Biochemist: What is the target, and where does the binder sit on it?

Structural biologist: It is a glutathione S-transferase from the sedge Rhynchospora, possibly just one domain of it. The binder, a nanobody, sits on a largely helical surface with many aromatic and aliphatic side chains. All structures and binding effects here are computed estimates, untested by experiment.

Biochemist: The target sequence is: MLQEAREAFKTLEQALGSKNFFGGDQIGYLDLAIGWYAFWIPIYEEIESVSIVDNKNAPLLKAWFAKILDVDMIKTSLPPRDKVYEFSKHLQAHWRNASPLK

The starting nanobody is: EVQLVESGGGLVQAGGSLRLSCVASGIELELFPTAWYRQPPGNERDWVATIAGQLPIYADSVKGRFTVSRDNAKNTLYLQMNSLEPEDTATYYCWDMPFNIWGQGTLVTVSS

Structure prediction before any mutation:
Amino acid sequence: MLQEAREAFKTLEQALGSKNFFGGDQIGYLDLAIGWYAFWIPIYEEIESVSIVDNKNAPLLKAWFAKILDVDMIKTSLPPRDKVYEFSKHLQAHWRNASPLK
Amino acid sequence: EVQLVESGGGLVQAGGSLRLSCVASGIELELFPTAWYRQPPGNERDWVATIAGQLPIYADSVKGRFTVSRDNAKNTLYLQMNSLEPEDTATYYCWDMPFNIWGQGTLVTVSS
Repeated sequence: MLQEAREAFKTLEQALGSKNFFGGDQIGYLDLAIGWYAFWIPIYEEIESVSIVDNKNAPLLKAWFAKILDVDMIKTSLPPRDKVYEFSKHLQAHWRNASPLK
Repeated sequence: EVQLVESGGGLVQAGGSLRLSCVASGIELELFPTAWYRQPPGNERDWVATIAGQLPIYADSVKGRFTVSRDNAKNTLYLQMNSLEPEDTATYYCWDMPFNIWGQGTLVTVSS
């Protein structure tokens, strides 16, 4: 659910605090474990015309999205954005029919 | 429709190995984060490993013993489990991020 997702990201923002990364000055284990949010969430937001992580509810986490995507190890591990976007558009009907809400 | 089907569980002696499979349909696993979780008997579901893009990530309790991988041609997620311990006994599930979908689970029992 959108509201549950927004609450979860507020919790992550509190854990991040004012640090550059969850590992402090450099990326740590948690940054690797959840770094994929920085890539997939904006694509999902664009497709569904929703706001989950923005400068109003999670400004520090939004800034972290940009920082983590600029890390070479992360950048080189991600799938092509345009393929993810196109496939996600194709999945919109399946998304609404998939019973994850049950 | 999106489906995830786990297999490969069974009874194994401590120190042994198993390889779990999760076959997906309706989604390309290569494009999204996918993960293994496990639920020990009478306990909460615990995260085991995630693969996002080409980056595998592990819980501390399984690091060095378990390997997550994906075969894109077969659209299948794998969990290679080595040096199994009785504490690894659980039902293992695969999970898919875009739909928050779980498989039915496959039981792994590790005997001493």

Numbering runs sequentially along each chain, with no antibody scheme. The first candidate is A59W, in CDR2. What does the alanine touch, and what happens?

Structural biologist: A59 has no steady contact with the target. The tryptophan is disfavored by the calculation, which finds no reliable pose for it. A large ring may be hard to accommodate here, and the starting design remains the running best.

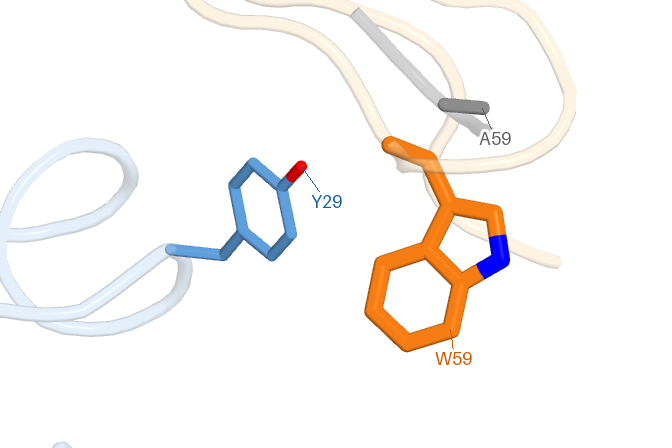
A59W is shown near target Y29, with the old side chain gray, the new one orange and target residues blue, as in all the close-ups. Dashes in these pictures mark polar contacts in a single prediction; some don't hold up in repeat predictions, and the text doesn't count them.

Biochemist: What about E28V + F32Y + M97W?

Structural biologist: In CDR1, E28 grazes target F87, and F32 rests on target F87 and L91. In CDR3, M97 lies against target W36 and W40. The modelled interface improves, making this the running best. V28 now packs against F87. Y32 contacts target W40 and F87 and hydrogen-bonds to target S88, including its backbone. W97 keeps both tryptophans and reaches target I41. Binder A52 also gains W40, while binder I27 and L55 lose their packing on target F87 and L32, respectively. More nonpolar surface and a well-placed hydroxyl plausibly help, but this candidate cannot divide the credit.

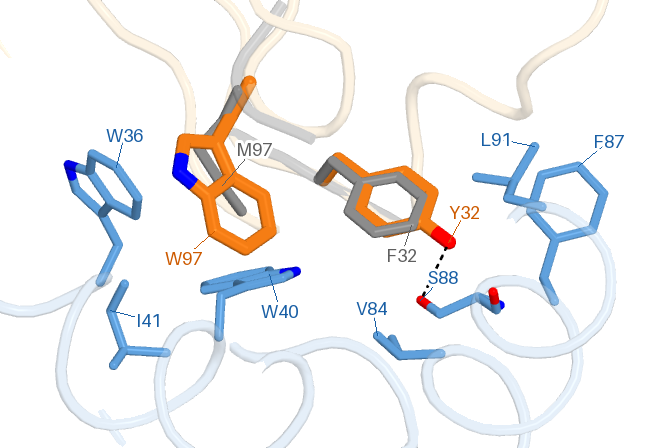
F32Y and M97W are shown among target W36, W40, I41, V84, F87, S88 and L91.

Biochemist: With those carried forward, how does A59L fare?

Structural biologist: A59 now brushes target Y29. Predicted binding is essentially unchanged, so alanine stays. Leucine makes the same marginal contact, and binder P98 picks up target W95 to no evident benefit. Position 59 seems to tolerate moderate bulk without profiting from it.

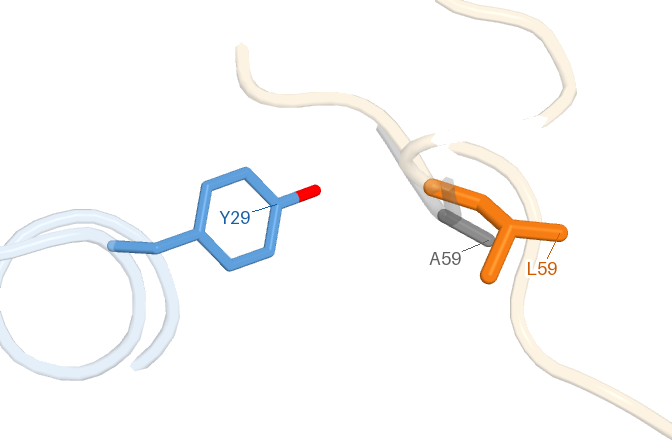
A59L is shown beside target Y29.

Biochemist: And F99E, in CDR3?

Structural biologist: F99 packs against target L91. This candidate is expected to be a much weaker binder than the running best, and it has no dependable pose. Glutamate likely fails because it removes a nonpolar ring and puts a charge, which is costly to strip of water, against a leucine.

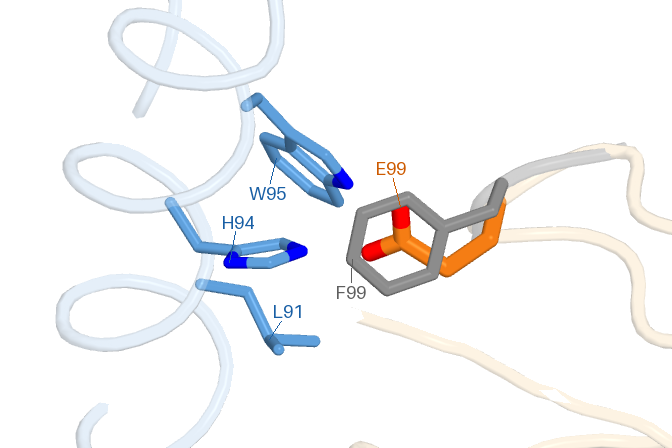
F99E is overlaid on the earlier design's pose, near target L91, H94 and W95.

Biochemist: What does L31N do in CDR1?

Structural biologist: L31 nestles against target K83, V84 and F87, and makes a backbone hydrogen bond to target W40. The replacement is predicted to impair binding severely, leaving no trustworthy pose. Asparagine is similar in size but polar, so the patch probably needs leucine's hydrocarbon surface.

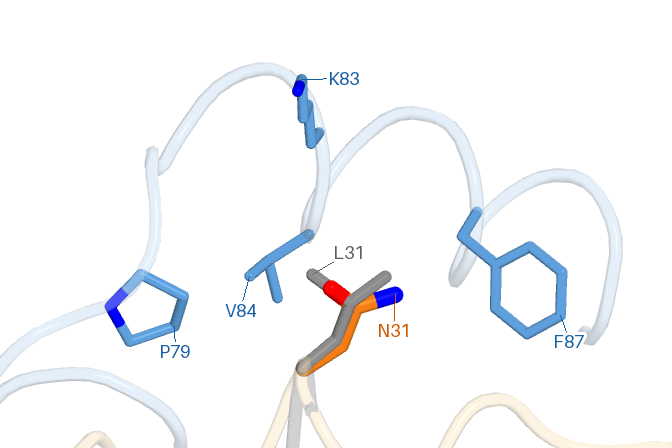
L31N is placed on the earlier design's pose, with target P79, K83, V84 and F87.

Biochemist: Suppose we take P33M + A52L + I57V.

Structural biologist: P33 in CDR1 and A52 in CDR2 both lie against target W36 and W40, while I57 in CDR2 covers target Y29, L32 and A33. The modelled interface deteriorates sharply, and the placement becomes uncertain. Larger side chains may crowd the tryptophans, losing proline may loosen the loop, and valine has less reach. Any of these could be responsible, although all the new residues are nonpolar.

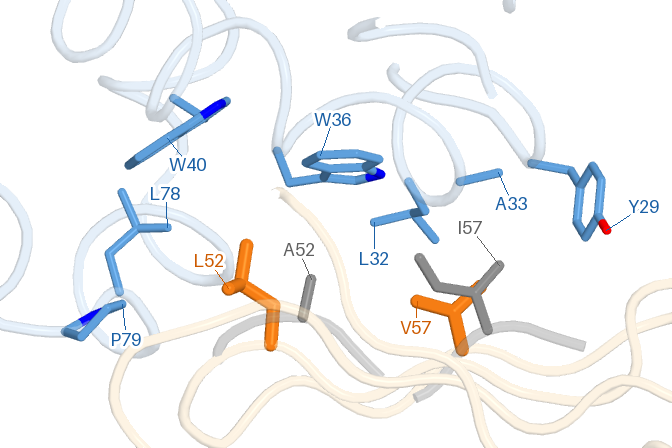
A52L and I57V are shown with target Y29, L32, A33, W36, W40, L78 and P79.

Biochemist: How about Y32R + G53L + L55R?

Structural biologist: Y32 has its ring on target W40 and F87 and its hydrogen bonds to target S88. In CDR2, G53 skims target W40, S77 and P79, and L55 rests on target M73. The calculation strongly disfavors the combination and settles on no convincing pose. Charges at nonpolar contacts and bulk in place of glycine are both suspects, and their effects cannot be separated here.

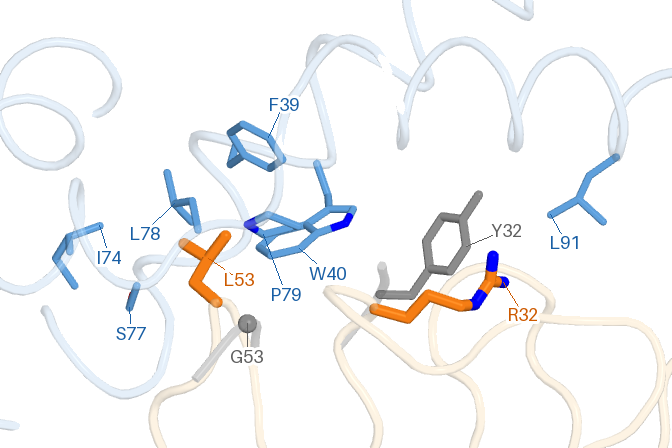
Y32R and G53L are superposed on the earlier design's pose, amid target F39, W40, I74, S77, L78, P79 and L91.

Biochemist: What happens with I27D, in CDR1?

Structural biologist: I27 makes only glancing contact with target F87. With aspartate, a far weaker binder is expected, and no reliable pose emerges. So small a contact hardly explains that. Isoleucine may support the shape of CDR1, or a charge may be unwelcome near the target's ring.

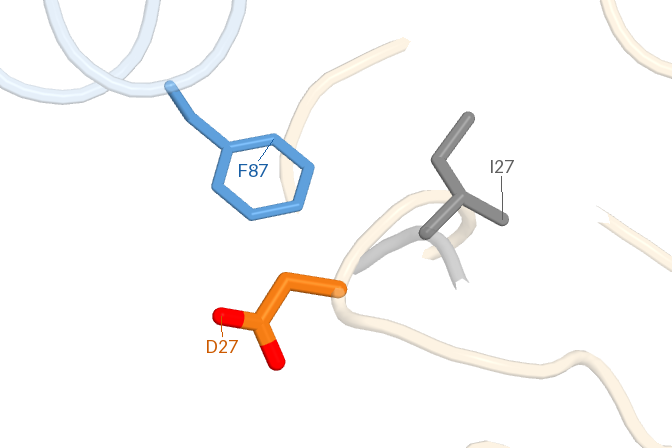
I27D is laid onto the earlier design's pose beside target F87.

Biochemist: And I27N + Y58S + A59G?

Structural biologist: I27 again just reaches target F87. In CDR2, Y58 makes a backbone hydrogen bond to target Y29, which A59 brushes. Together the replacements are predicted to impair binding greatly, with no credible pose. This fits a preference for a nonpolar residue at 27, but serine and glycine could equally destabilize the end of CDR2. The running best still carries only E28V + F32Y + M97W.

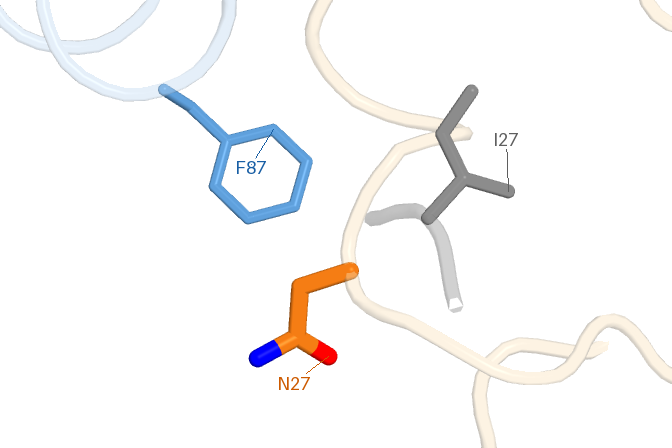
I27N is shown on the earlier design's pose, next to target F87.

Biochemist: What about P98Y, in CDR3?

Structural biologist: P98 has no persistent contact with the target. Tyrosine is favored by the calculation and joins the running best. Its ring packs against target W40 and L91. Binder W97 gains packing and a hydrogen bond with target Y37, and binder W47 meets target Y29. In exchange, binder Y32 and P33 lose their packing on W40, and binder L31 its hydrogen bond there. The likely benefit is that an idle position now covers hydrophobic surface, perhaps helped by a shift in the loop.

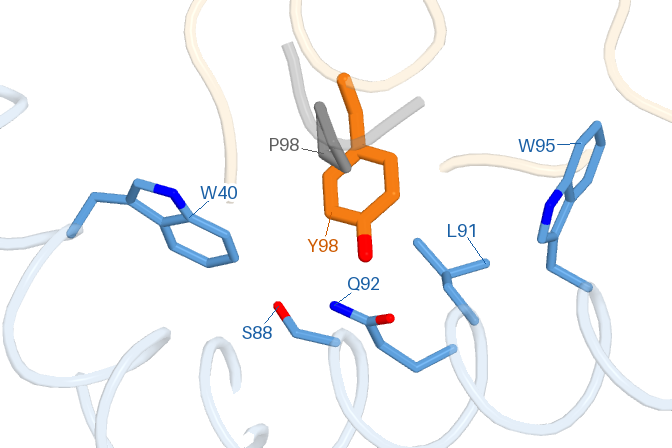
P98Y is shown among target W40, S88, L91, Q92 and W95.

Biochemist: On that background, what does G53T do?

Structural biologist: G53 lightly touches target S77 and P79. The modelled interface deteriorates badly, and no pose is well supported. Glycine may allow a close approach or a backbone turn that a branched side chain cannot. That would also fit the earlier combination containing G53L.

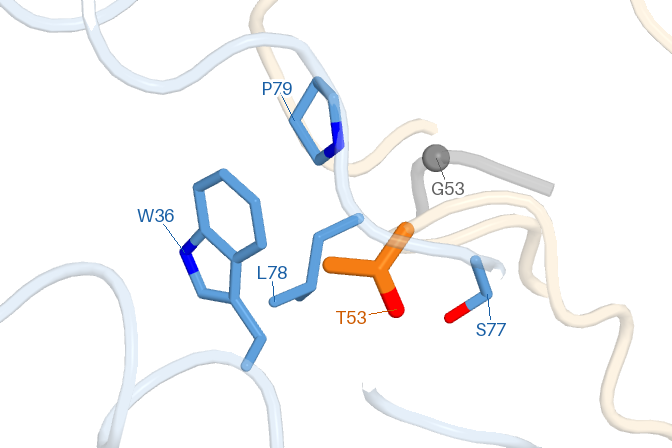
G53T is overlaid on the earlier design's pose, near target W36, S77, L78 and P79.

Biochemist: And L55F?

Structural biologist: L55 leans on target M73. Phenylalanine is heavily disfavored by the calculation, and the pose becomes unreliable. Since both residues are hydrophobic, shape is the likelier issue: a rigid, flat ring may not fit where leucine does.

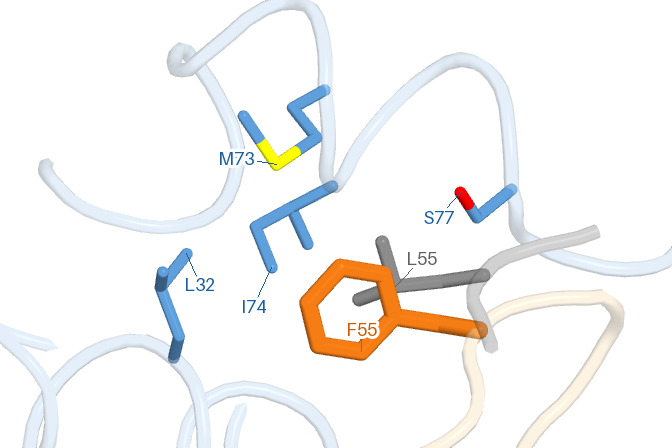
L55F is shown with target L32, M73, I74 and S77.

Biochemist: How does Y32L compare?

Structural biologist: In the running best, Y32 packs against target F87 and L91 and hydrogen-bonds to target S88. This candidate is expected to be a weaker binder. Leucine merely grazes target W40 and S88, losing both the ring's packing and the hydrogen bonds, which probably accounts for the decline. Binder W47 and W97 also lose target Y29 and Y37, respectively. Binder V2 gains target W95, binder I27 gains L91 and binder L31 recovers its bond to W40, but these do not compensate.

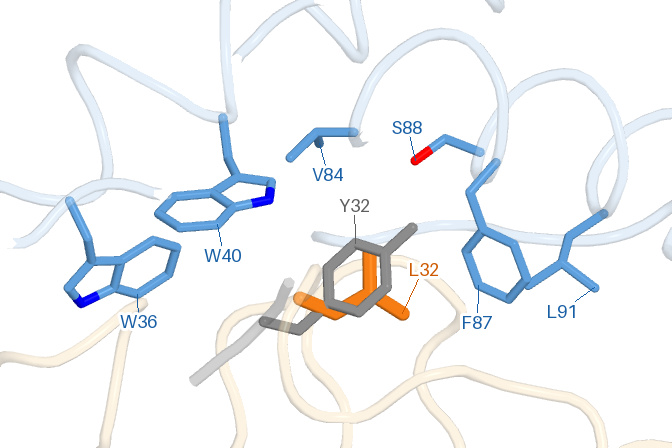
Y32L is shown among target W36, W40, V84, F87, S88 and L91.

Biochemist: What about Y32F, restoring the starting residue?

Structural biologist: It replaces the same tyrosine, with its ring on target F87 and L91 and its bonds to target S88. The replacement is predicted to impair binding greatly. Phenylalanine keeps the packing but loses the hydrogen bonds, which isolates the hydroxyl and suggests that it matters in this background. The contacts do not explain why the loss is larger than with leucine.

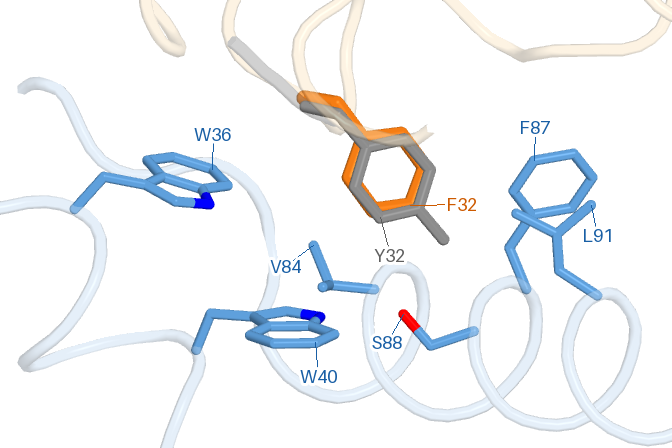
Y32F is shown with target W36, W40, V84, F87, S88 and L91.

Biochemist: And Y98E?

Structural biologist: Y98 lies against target W40 and L91. The modelled interface deteriorates markedly, with no dependable pose. As at position 99, a carboxylate is probably a poor substitute for a ring on this nonpolar surface.

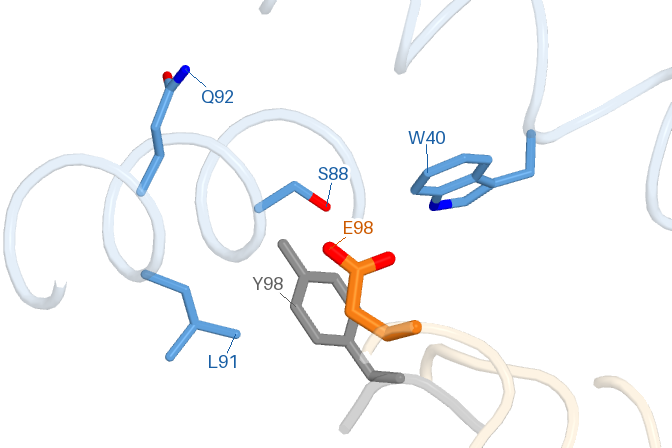
Y98E is placed on the earlier design's pose, near target W40, S88, L91 and Q92.

Biochemist: What does N100D do, in CDR3?

Structural biologist: N100 makes no steady contact with the target. Aspartate is expected to give a much stronger binder and becomes part of the running best. D100 itself only brushes target M1. Binder L31 regains its backbone bond to target W40, and binder P33 and A52 regain packing on W40 and target W36, respectively. Meanwhile binder Y32 loses target L91, binder W47 loses target Y29, and binder W97 loses its hydrogen bond to target Y37. These exchanges do not explain so large a gain, though an effect on loop shape or electrostatics is possible.

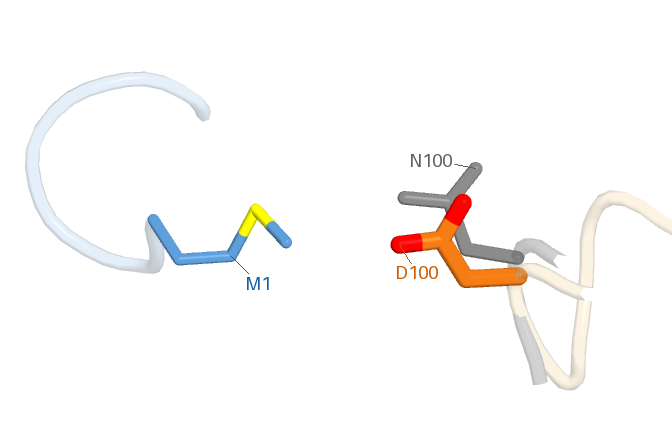
N100D is shown near target M1, with the old binder laid onto the new pose.

Biochemist: Which design is best overall?

Structural biologist: The one carrying E28V + F32Y + M97W + P98Y + N100D. It is predicted to bind far better than the start, and its interface is modelled with confidence. Its sequence is: EVQLVESGGGLVQAGGSLRLSCVASGIVLELYPTAWYRQPPGNERDWVATIAGQLPIYADSVKGRFTVSRDNAKNTLYLQMNSLEPEDTATYYCWDWYFDIWGQGTLVTVSS

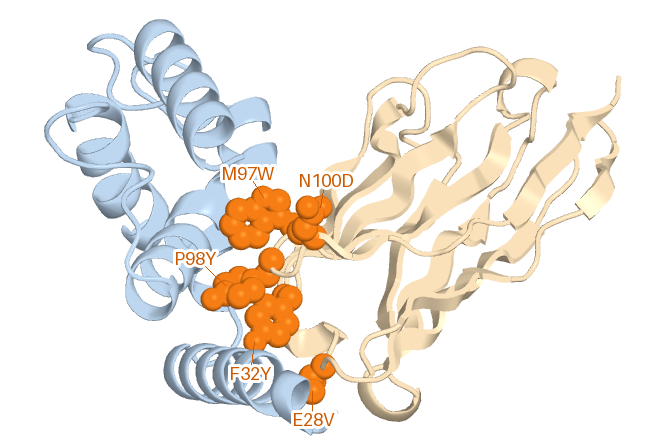
The whole final complex is shown with the target pale blue, the binder pale orange and side chains that differ from the start as orange spheres.

Biochemist: So what does this target want from a binder?

Structural biologist: The predictions favor well-fitted hydrophobic contacts with a few precise hydrogen bonds. In CDR3, they favor aromatic rings: W97 on target W36, Y37, W40 and I41, Y98 on target W40, Y44 and S88, and F99 on target L91 and W95. Aspartate is preferred to asparagine just beyond them, at 100. In CDR1, the favored design has nonpolar I27 and V28, L31 against target K83, V84 and F87, and Y32 with its hydroxyl at target S88.

It also keeps compact P33 and A52 against the target's W36 and W40, glycine at 53, L55 on target M73 and I57 on target Y29 and A33, with backbone hydrogen bonds from Q54 to target S77 and Y58 to target Y29. The evidence for V28, P33, A52, I57, Y58 and W97 comes only from combined replacements. The calculations argue against acidic residues at 27, 98 and 99, a polar one at 31, losing the hydroxyl at 32, and extra bulk at 53 or 55 or a large ring at 59.